The surface that this minibinder covers on sex-regulated protein janus-B, from Rhabditida, is made of several strands, their neighboring loops and a short piece of helix. It mixes aromatic side chains with positively charged lysines and arginines. All structures and binding effects described here were computed, so experiments might show something different.

The target sequence: MSLRNVPDVDIDPEGVFKYIMIKVTAKQTSEEKMIVRGYKHCKWHKNIFKQTEKEIGASFSLKCVGGGRIMHEPQKKSLFVYGYSQRYGPAKHEQTVNLLQKKYPEYKITYSYEGY

The starting binder, 70 residues long: SPLETIEDTREQVYELKDELADVRFRARRAGGPFTPAQQEEARQTVRRLRQKKREWRFYSRLAGLPVPNQ

Modelled complex:
């Protein structure tokens, strides 16, 4: 799998769930990009990281650079990025919003560092 | 193994802290004072967190490791 084939964003279609930002580095080329992953079935931020490691495979080096939560309200075309991970620290939510906006160009996407 | 138990307990403390932050955030997003239901959810989460922190300290002490602070 090439780095281009790794989705930039994979999040659940609805609800409130934990998310992480991951730096993915292709071992063969040293090329890297940031990706967003978030799933309701992952109770812990580390569950998201472990699942992503398994899915992407050994051709890549992964580093979690922070986490939080996403509120995805598709009926409102709204995403809200907030919180942090006790394990991984806060993600830079501005970067997360930039990635989300590319996948959801019609959405109102906001973030907050409040509410800890 | 004792080390695995300590790691699992620590991760559960982290999970409960994340859950408590979310309960409080959801209450703040709704506006106004916390409802009785939101207050009860927060109290239950604090109680579980306190219990899990006690377990983390206990297993750390049993293993001869530094005891985590509250």
């Amino acid at each position: 799998m090439s780095l281009r084939n790794v989705p930039d964003v994979d999040i659940d279609p609805e609800g409130v769930f934990k998310y992480i930002m991951i730096k993915v580095t292709a071992k063969q080329t040293s090329e890297e990009k940031m990706i967003v992953r978030g799933y309701k079935h992952c109770k812990w931020h580390k569950n998201i990281f472990k699942q992503t490691e398994k899915e992407i495979g050994a051709s890549f080096s992964l580093k979690c650079v922070g986490g939080g939560r996403i509120m995805h309200e598709p009926q409102k075309k709204s995403l809200f990025v907030y919180g942090y991970s006790q394990r991984y620290g806060p993600a830079k939510h501005e970067q997360t919003v930039n990635l989300l906006q590319k996948k959801y160009p019609e959405y109102k996407i906001t973030y907050s560092y409040e509410g800890y | 193994s004792p080390l695995e138990t300590i790691e699992d307990t620590r991760e559960q403390v982290y999970e409960l802290k994340d859950e408590l932050a979310d309960v409080r955030f959801r209450a703040r997003r709704a506006g106004g004072p916390f409802t009785p239901a939101q207050q009860e959810e927060a109290r239950q989460t604090v109680r579980r967190l306190r219990q899990k922190k006690r377990e983390w300290r206990f297993y750390s002490r049993l293993a001869g490791l530094p005891v985590p602070n509250q």

The first design put leucine in place of Glu15, in the binder's first helix. The starting binder could not be placed reliably on the target, so the glutamate had no identifiable partners. The result was a large predicted gain, and the leucine was carried forward. It lay against the target's Lys43 and Trp44, where nonpolar contact probably helped this version of the binder settle.

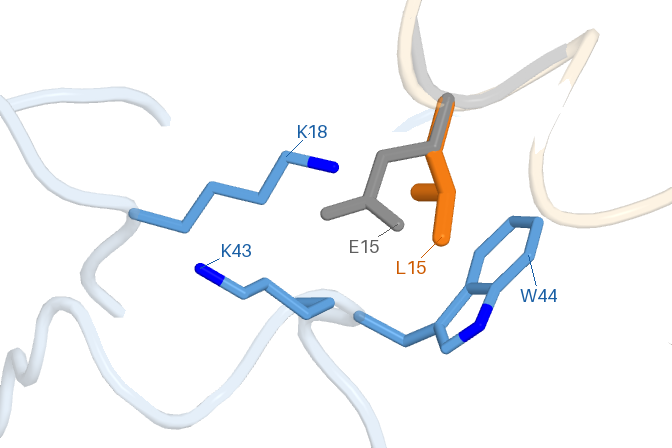
Leucine (orange) in place of Glu15 (gray), with the old binder laid onto the new pose and the target's Lys18, Lys43 and Trp44 in blue. Here and below, any dashes link polar atoms that lie close in one sampled model; only those that persist from model to model count as bonds in the text.

Next came valine in place of Asp22, which formed a salt bridge with the target's Arg69 and a hydrogen bond to its Tyr82. This design was predicted to bind far more weakly, so Asp22 stayed. No dependable pose emerged, plausibly because valine can make neither polar interaction.

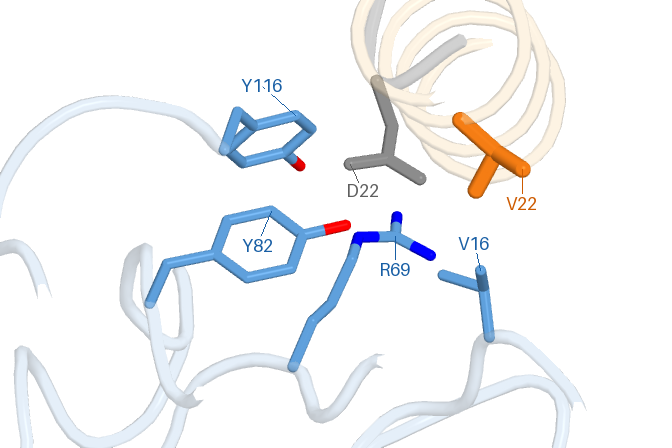
Valine in place of Asp22, with the target's Val16, Arg69, Tyr82 and Tyr116.

Lysine in place of that same Asp22 was then paired with alanine in place of Arg29, which rested on the target's Phe80. The pair brought a large predicted loss and was dropped. The binder's position became uncertain. A lysine facing the target's Arg69 would exchange attraction for repulsion, although the alanine may also have contributed.

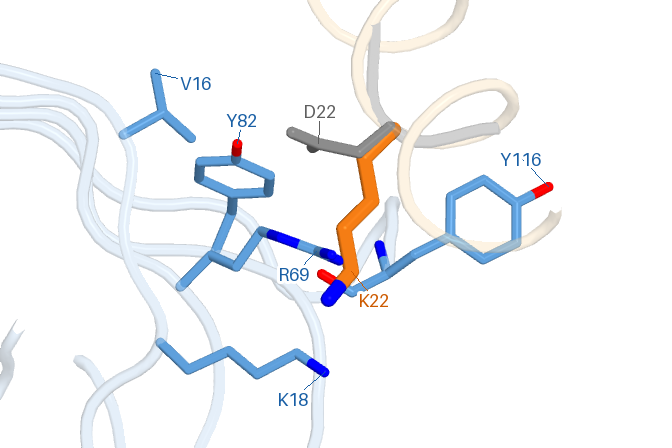
Lysine in place of Asp22, laid onto the earlier pose near the target's Lys18, Arg69 and Tyr82.

Another design had aspartate in place of Glu19, which only grazed the target's Arg69. It was predicted to bind more tightly and became the best design so far. Asp19 formed salt bridges with the target's Lys18 and Arg69, suggesting that the shorter side chain held its charge in a better spot. The binder's Asp18 gave up its own bridge to that lysine, while its Glu11 gained one to the target's Arg87.

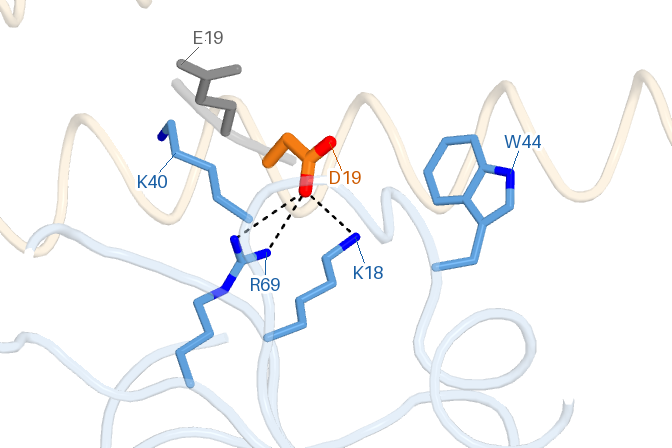
Aspartate in place of Glu19, with the target's Lys18, Trp44 and Arg69.

Isoleucine in place of Glu11 changed the residue now paired with the target's Arg87. The substitution was computed to be unfavorable and was not kept. Ile11 found no lasting partner, and the missing salt bridge was the likely cost.

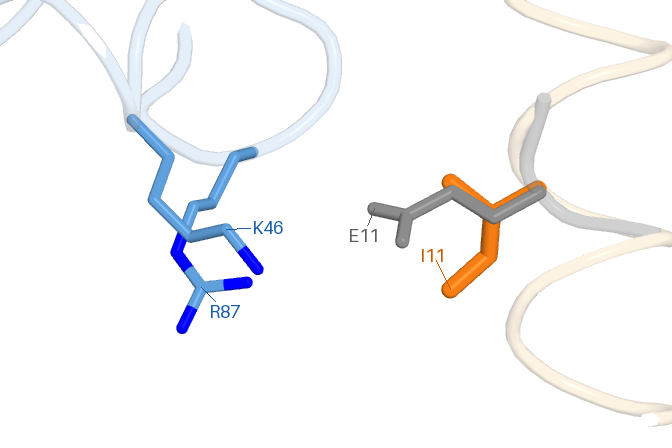
Isoleucine in place of Glu11, near the target's Lys46 and Arg87.

The following design combined isoleucine in place of Leu15 with tyrosine in place of Arg26. The leucine now touched the target's Trp44 and Gln86, and the arginine its Val16 and Met71. Predicted binding fell sharply, and both substitutions were discarded. There was no reliable pose to inspect. Isoleucine's branching near the backbone or tyrosine's rigid ring might have fitted poorly, but their effects could not be separated.

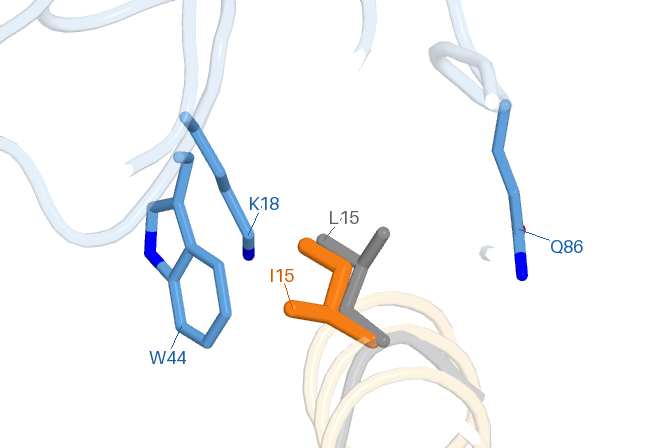
Isoleucine in place of Leu15, laid onto the earlier pose beside the target's Lys18, Trp44 and Gln86.

Alanine in place of Leu15 came together with proline in place of Asp22, altering the contacts with the target's Trp44 and Gln86 and with its Arg69 and Tyr82. This was predicted to be strongly deleterious, and neither was retained. The binder shifted, with Ala15 still on the target's Trp44 and Pro22 against its Tyr116. The aspartate's salt bridge and hydrogen bond were gone, and proline may also have strained the helix.

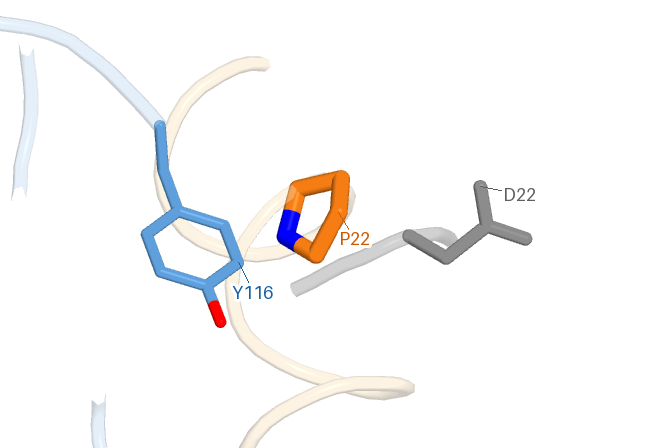
Proline in place of Asp22, with the old binder laid onto the new pose by the target's Tyr116.

Two charges were then reversed, with arginine in place of Glu11, the partner of the target's Arg87, and glutamate in place of Arg26, which lay on its Val16 and Met71. A large predicted loss followed, leaving the best design so far unchanged. The complex could not be modelled with confidence. Repulsion between the new arginine and the target's Arg87 is one possible cause.

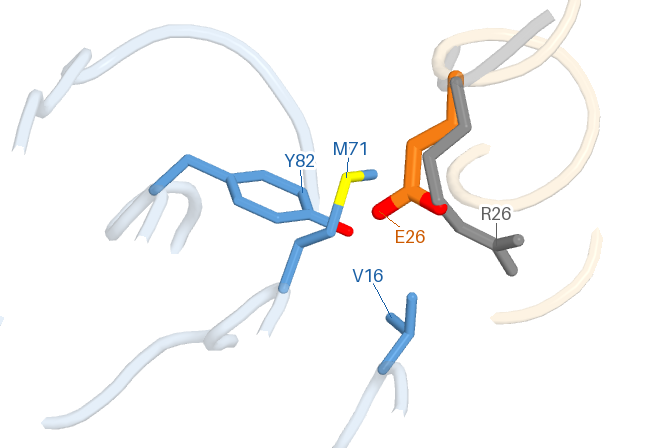
Glutamate in place of Arg26, laid onto the earlier pose with the target's Val16, Met71 and Tyr82.

Tryptophan in place of Glu11 was tried alongside leucine in place of Phe25. The glutamate bridged to the target's Arg87, while the phenylalanine nestled among its Tyr82, Glu114, Gly115 and Tyr116. The combination was predicted to impair binding greatly and was set aside. It gave no trustworthy pose, perhaps because it removed a salt bridge and a broad aromatic contact at once.

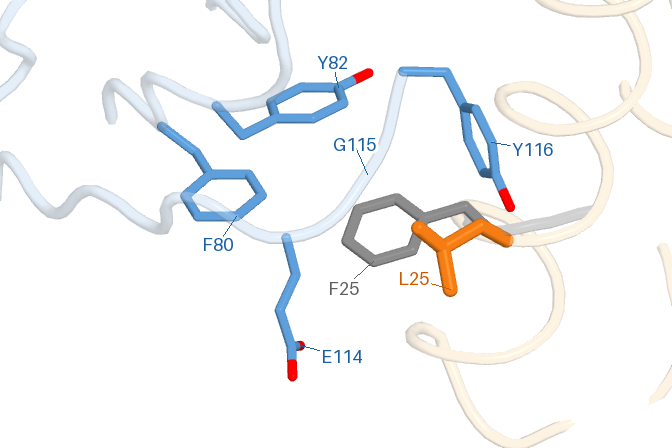
Leucine in place of Phe25, laid onto the earlier pose among the target's Phe80, Tyr82, Glu114, Gly115 and Tyr116.

In the binder's second helix, alanine went in place of Ser60, which had no persistent contact with the target. The change was predicted to be neutral, and serine stayed. Alanine made no steady contact either, as might be expected away from the interface.

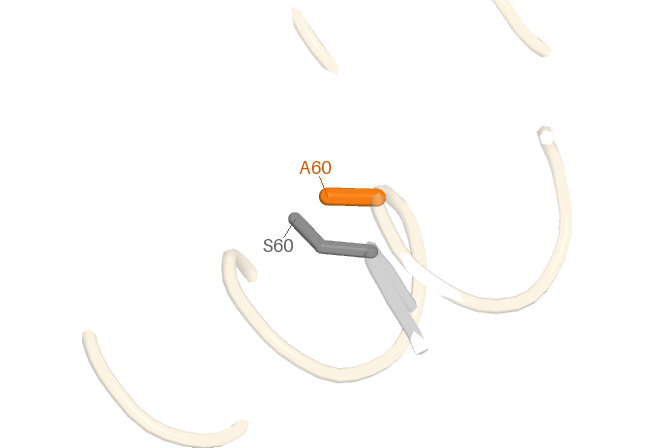
Alanine in place of Ser60, with no target residue close enough to draw.

Phenylalanine in place of Leu15 enlarged the side chain touching the target's Trp44 and Gln86. Predicted binding was about the same, so leucine remained. The ring met the same two residues, and its extra bulk apparently added little.

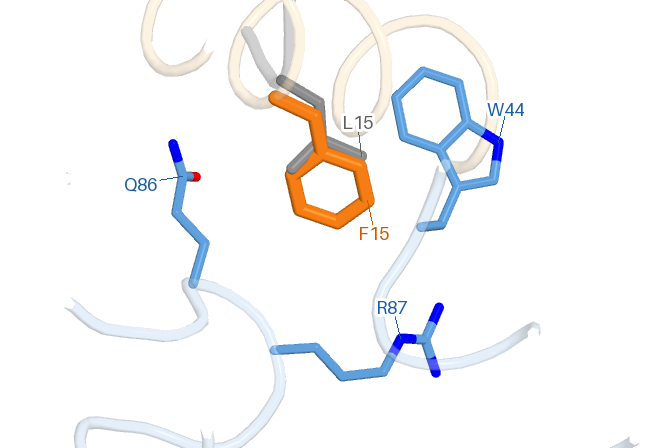
Phenylalanine in place of Leu15, with the target's Trp44, Gln86 and Arg87.

Leucine in place of Arg26 changed the residue lying across the target's Val16 and Met71. This design was predicted to bind more weakly and was not adopted. Leucine kept both contacts and added the target's Phe80 and Tyr82, so local packing did not explain the loss. Farther along the helix, the binder's Glu11 lost its bridge to the target's Arg87, which may have mattered more.

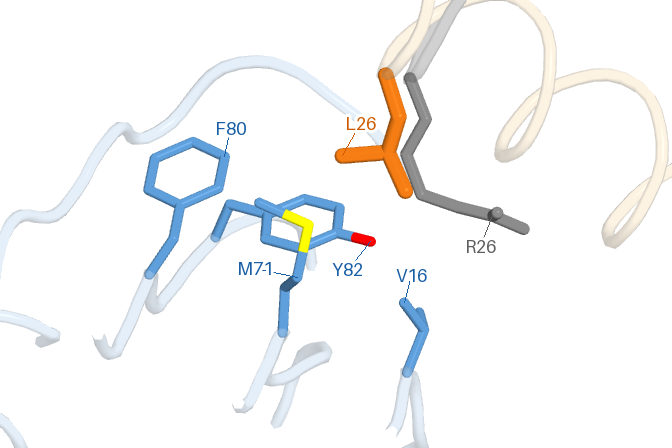
Leucine in place of Arg26, with the target's Val16, Met71, Phe80 and Tyr82.

Histidine was then put in place of Ala21, a small residue against the target's Tyr116. The outcome was a predicted loss, and alanine was retained. Histidine touched the same tyrosine, but the binder lost its bridge to the target's Arg87, hinting that the larger side chain nudged the helix.

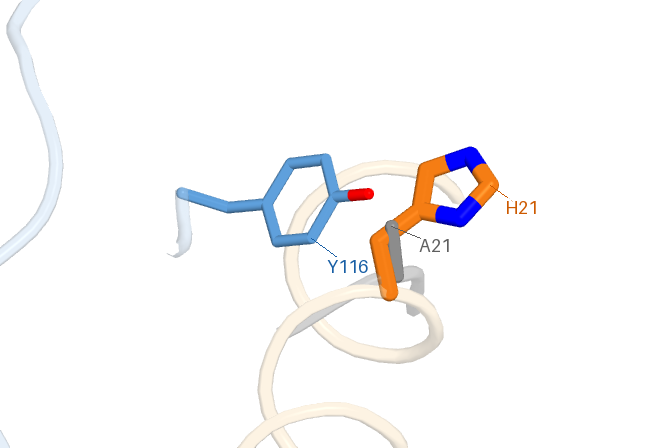
Histidine in place of Ala21, beside the target's Tyr116.

Glutamine in place of Asp19 altered the partner of the target's Lys18 and Arg69. It was computed to be unfavorable, so aspartate stayed. Gln19 merely brushed the arginine, as glutamate had. Together, these variants suggest that the position needed both a negative charge and a short reach.

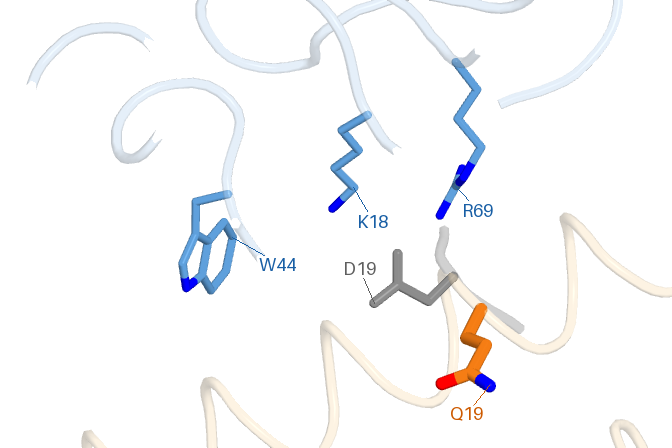
Glutamine in place of Asp19, with the target's Lys18, Trp44 and Arg69.

The next design carried valine in place of Arg29, which leaned on the target's Phe80. This was predicted to impair binding and was dropped. Valine had no stable contact, probably being too short to reach the ring, and the bridge to the target's Arg87 disappeared again.

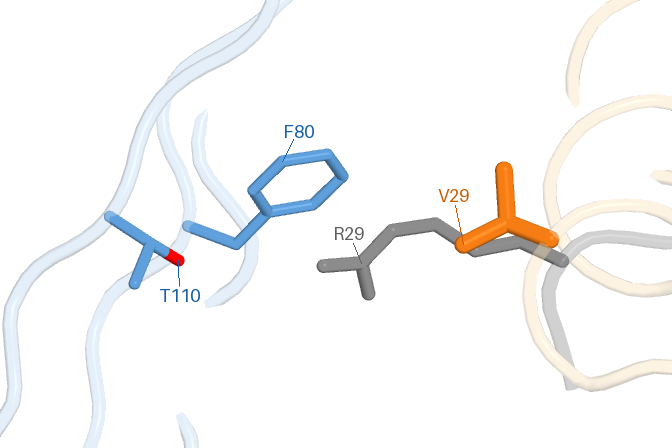
Valine in place of Arg29, near the target's Phe80 and Thr110.

Leucine in place of Arg29 offered the target's Phe80 another nonpolar neighbor. The predicted effect was neutral, and arginine was kept. Leucine did reach the ring, which suggests that length counted for more than charge here.

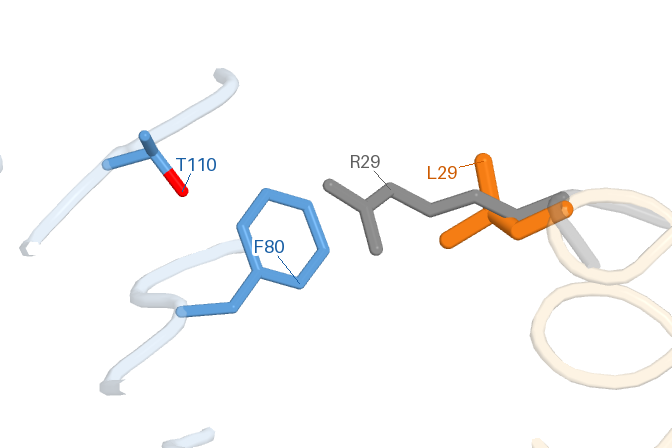
Leucine in place of Arg29, near the target's Phe80 and Thr110.

Proline went in place of Asp18, which hydrogen-bonded to the target's Tyr84 and Gln86 and touched its Tyr116. The substitution was predicted to be deleterious and went no further. Pro18 touched the glutamine but made neither hydrogen bond. That loss, or proline's poor fit within a helix, could account for the result.

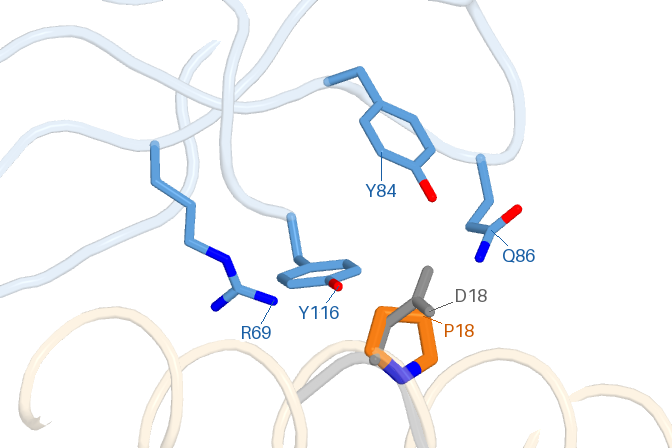
Proline in place of Asp18, with the target's Arg69, Tyr84, Gln86 and Tyr116.

Glutamate in place of Leu15 was combined with aspartate in place of Arg48. The leucine lay on the target's Trp44 and Gln86, while the arginine, in the second helix, sat near the like charge of the target's Lys43. The pair was predicted to improve binding, and both were carried forward. Glu15 still touched the target's Trp44, and it added a salt bridge to its Lys18 and hydrogen bonds to its His45, including the backbone. The binder's Asp48 paired with the target's Lys43, and the binder's Asp8 gained bridges to the target's Lys46 and Arg87.

Better charge matching probably helped, though neither substitution can take the credit alone. Glutamate was also the starting residue at position 15, so its value may have depended on having Asp19 and Asp48 in the binder.

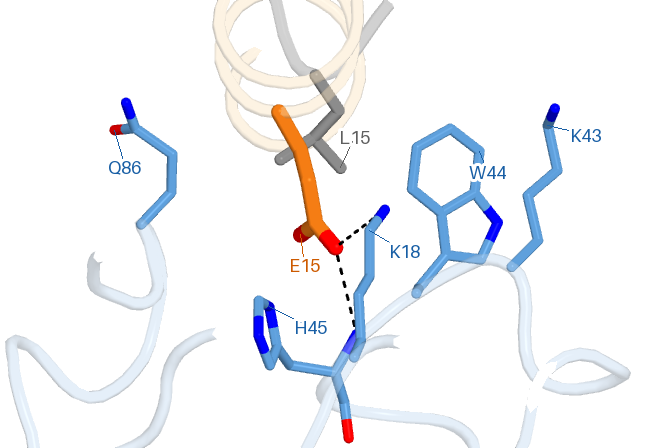
Glutamate in place of Leu15, with the target's Lys18, Lys43, Trp44 and His45.

On this new background, methionine went in place of Arg29, still the neighbor of the target's Phe80. Predicted binding was essentially unchanged, so arginine stayed. Methionine preserved the contact, consistent with a need for sufficient reach.

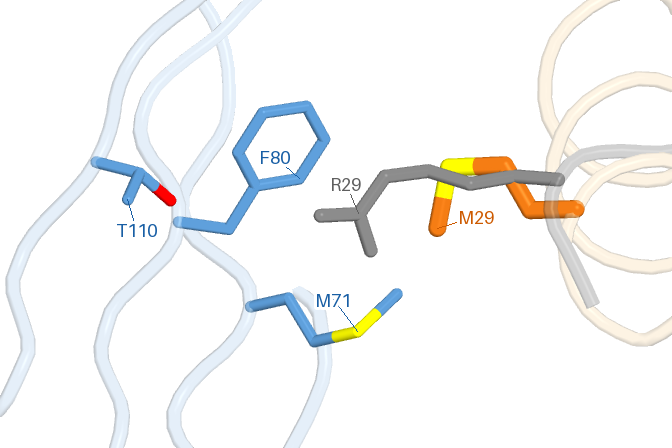
Methionine in place of Arg29, with the target's Met71, Phe80 and Thr110.

The best design overall differed from the start only by aspartate in place of Glu19 and aspartate in place of Arg48. It had a confidently modelled interface and was predicted to bind far more tightly than the starting binder.

Its sequence: SPLETIEDTREQVYELKDDLADVRFRARRAGGPFTPAQQEEARQTVRDLRQKKREWRFYSRLAGLPVPNQ

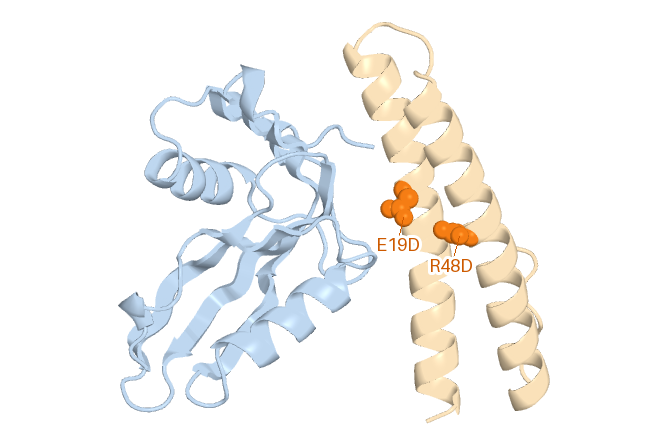
The final complex, with the target in pale blue, the binder in pale orange and the side chains that differ from the start as orange spheres.

Against this target, the predictions favored a helix that presents acidic side chains to the basic surface. At its center, the binder's Asp19 and Asp22 shared the target's Arg69, while the binder's Asp18 hydrogen-bonded to the target's Tyr84 and Gln86. Acids at binder positions 8 and 11 met the target's Arg87, and one at position 48 met its Lys43. Binder position 15 covered the target's Trp44, with leucine and phenylalanine about equal and glutamate favored in the company of Asp19 and Asp48.

Toward the other end of the helix, the favored binder kept a small Ala21, an aromatic Phe25 among the target's rings, Arg26 over the target's Val16 and Met71, and a side chain at position 29 long enough to reach the target's Phe80. The predictions argued against removing the acids at binder positions 11, 19 and 22, putting proline in the binding helix, or assuming that more nonpolar contact means tighter binding.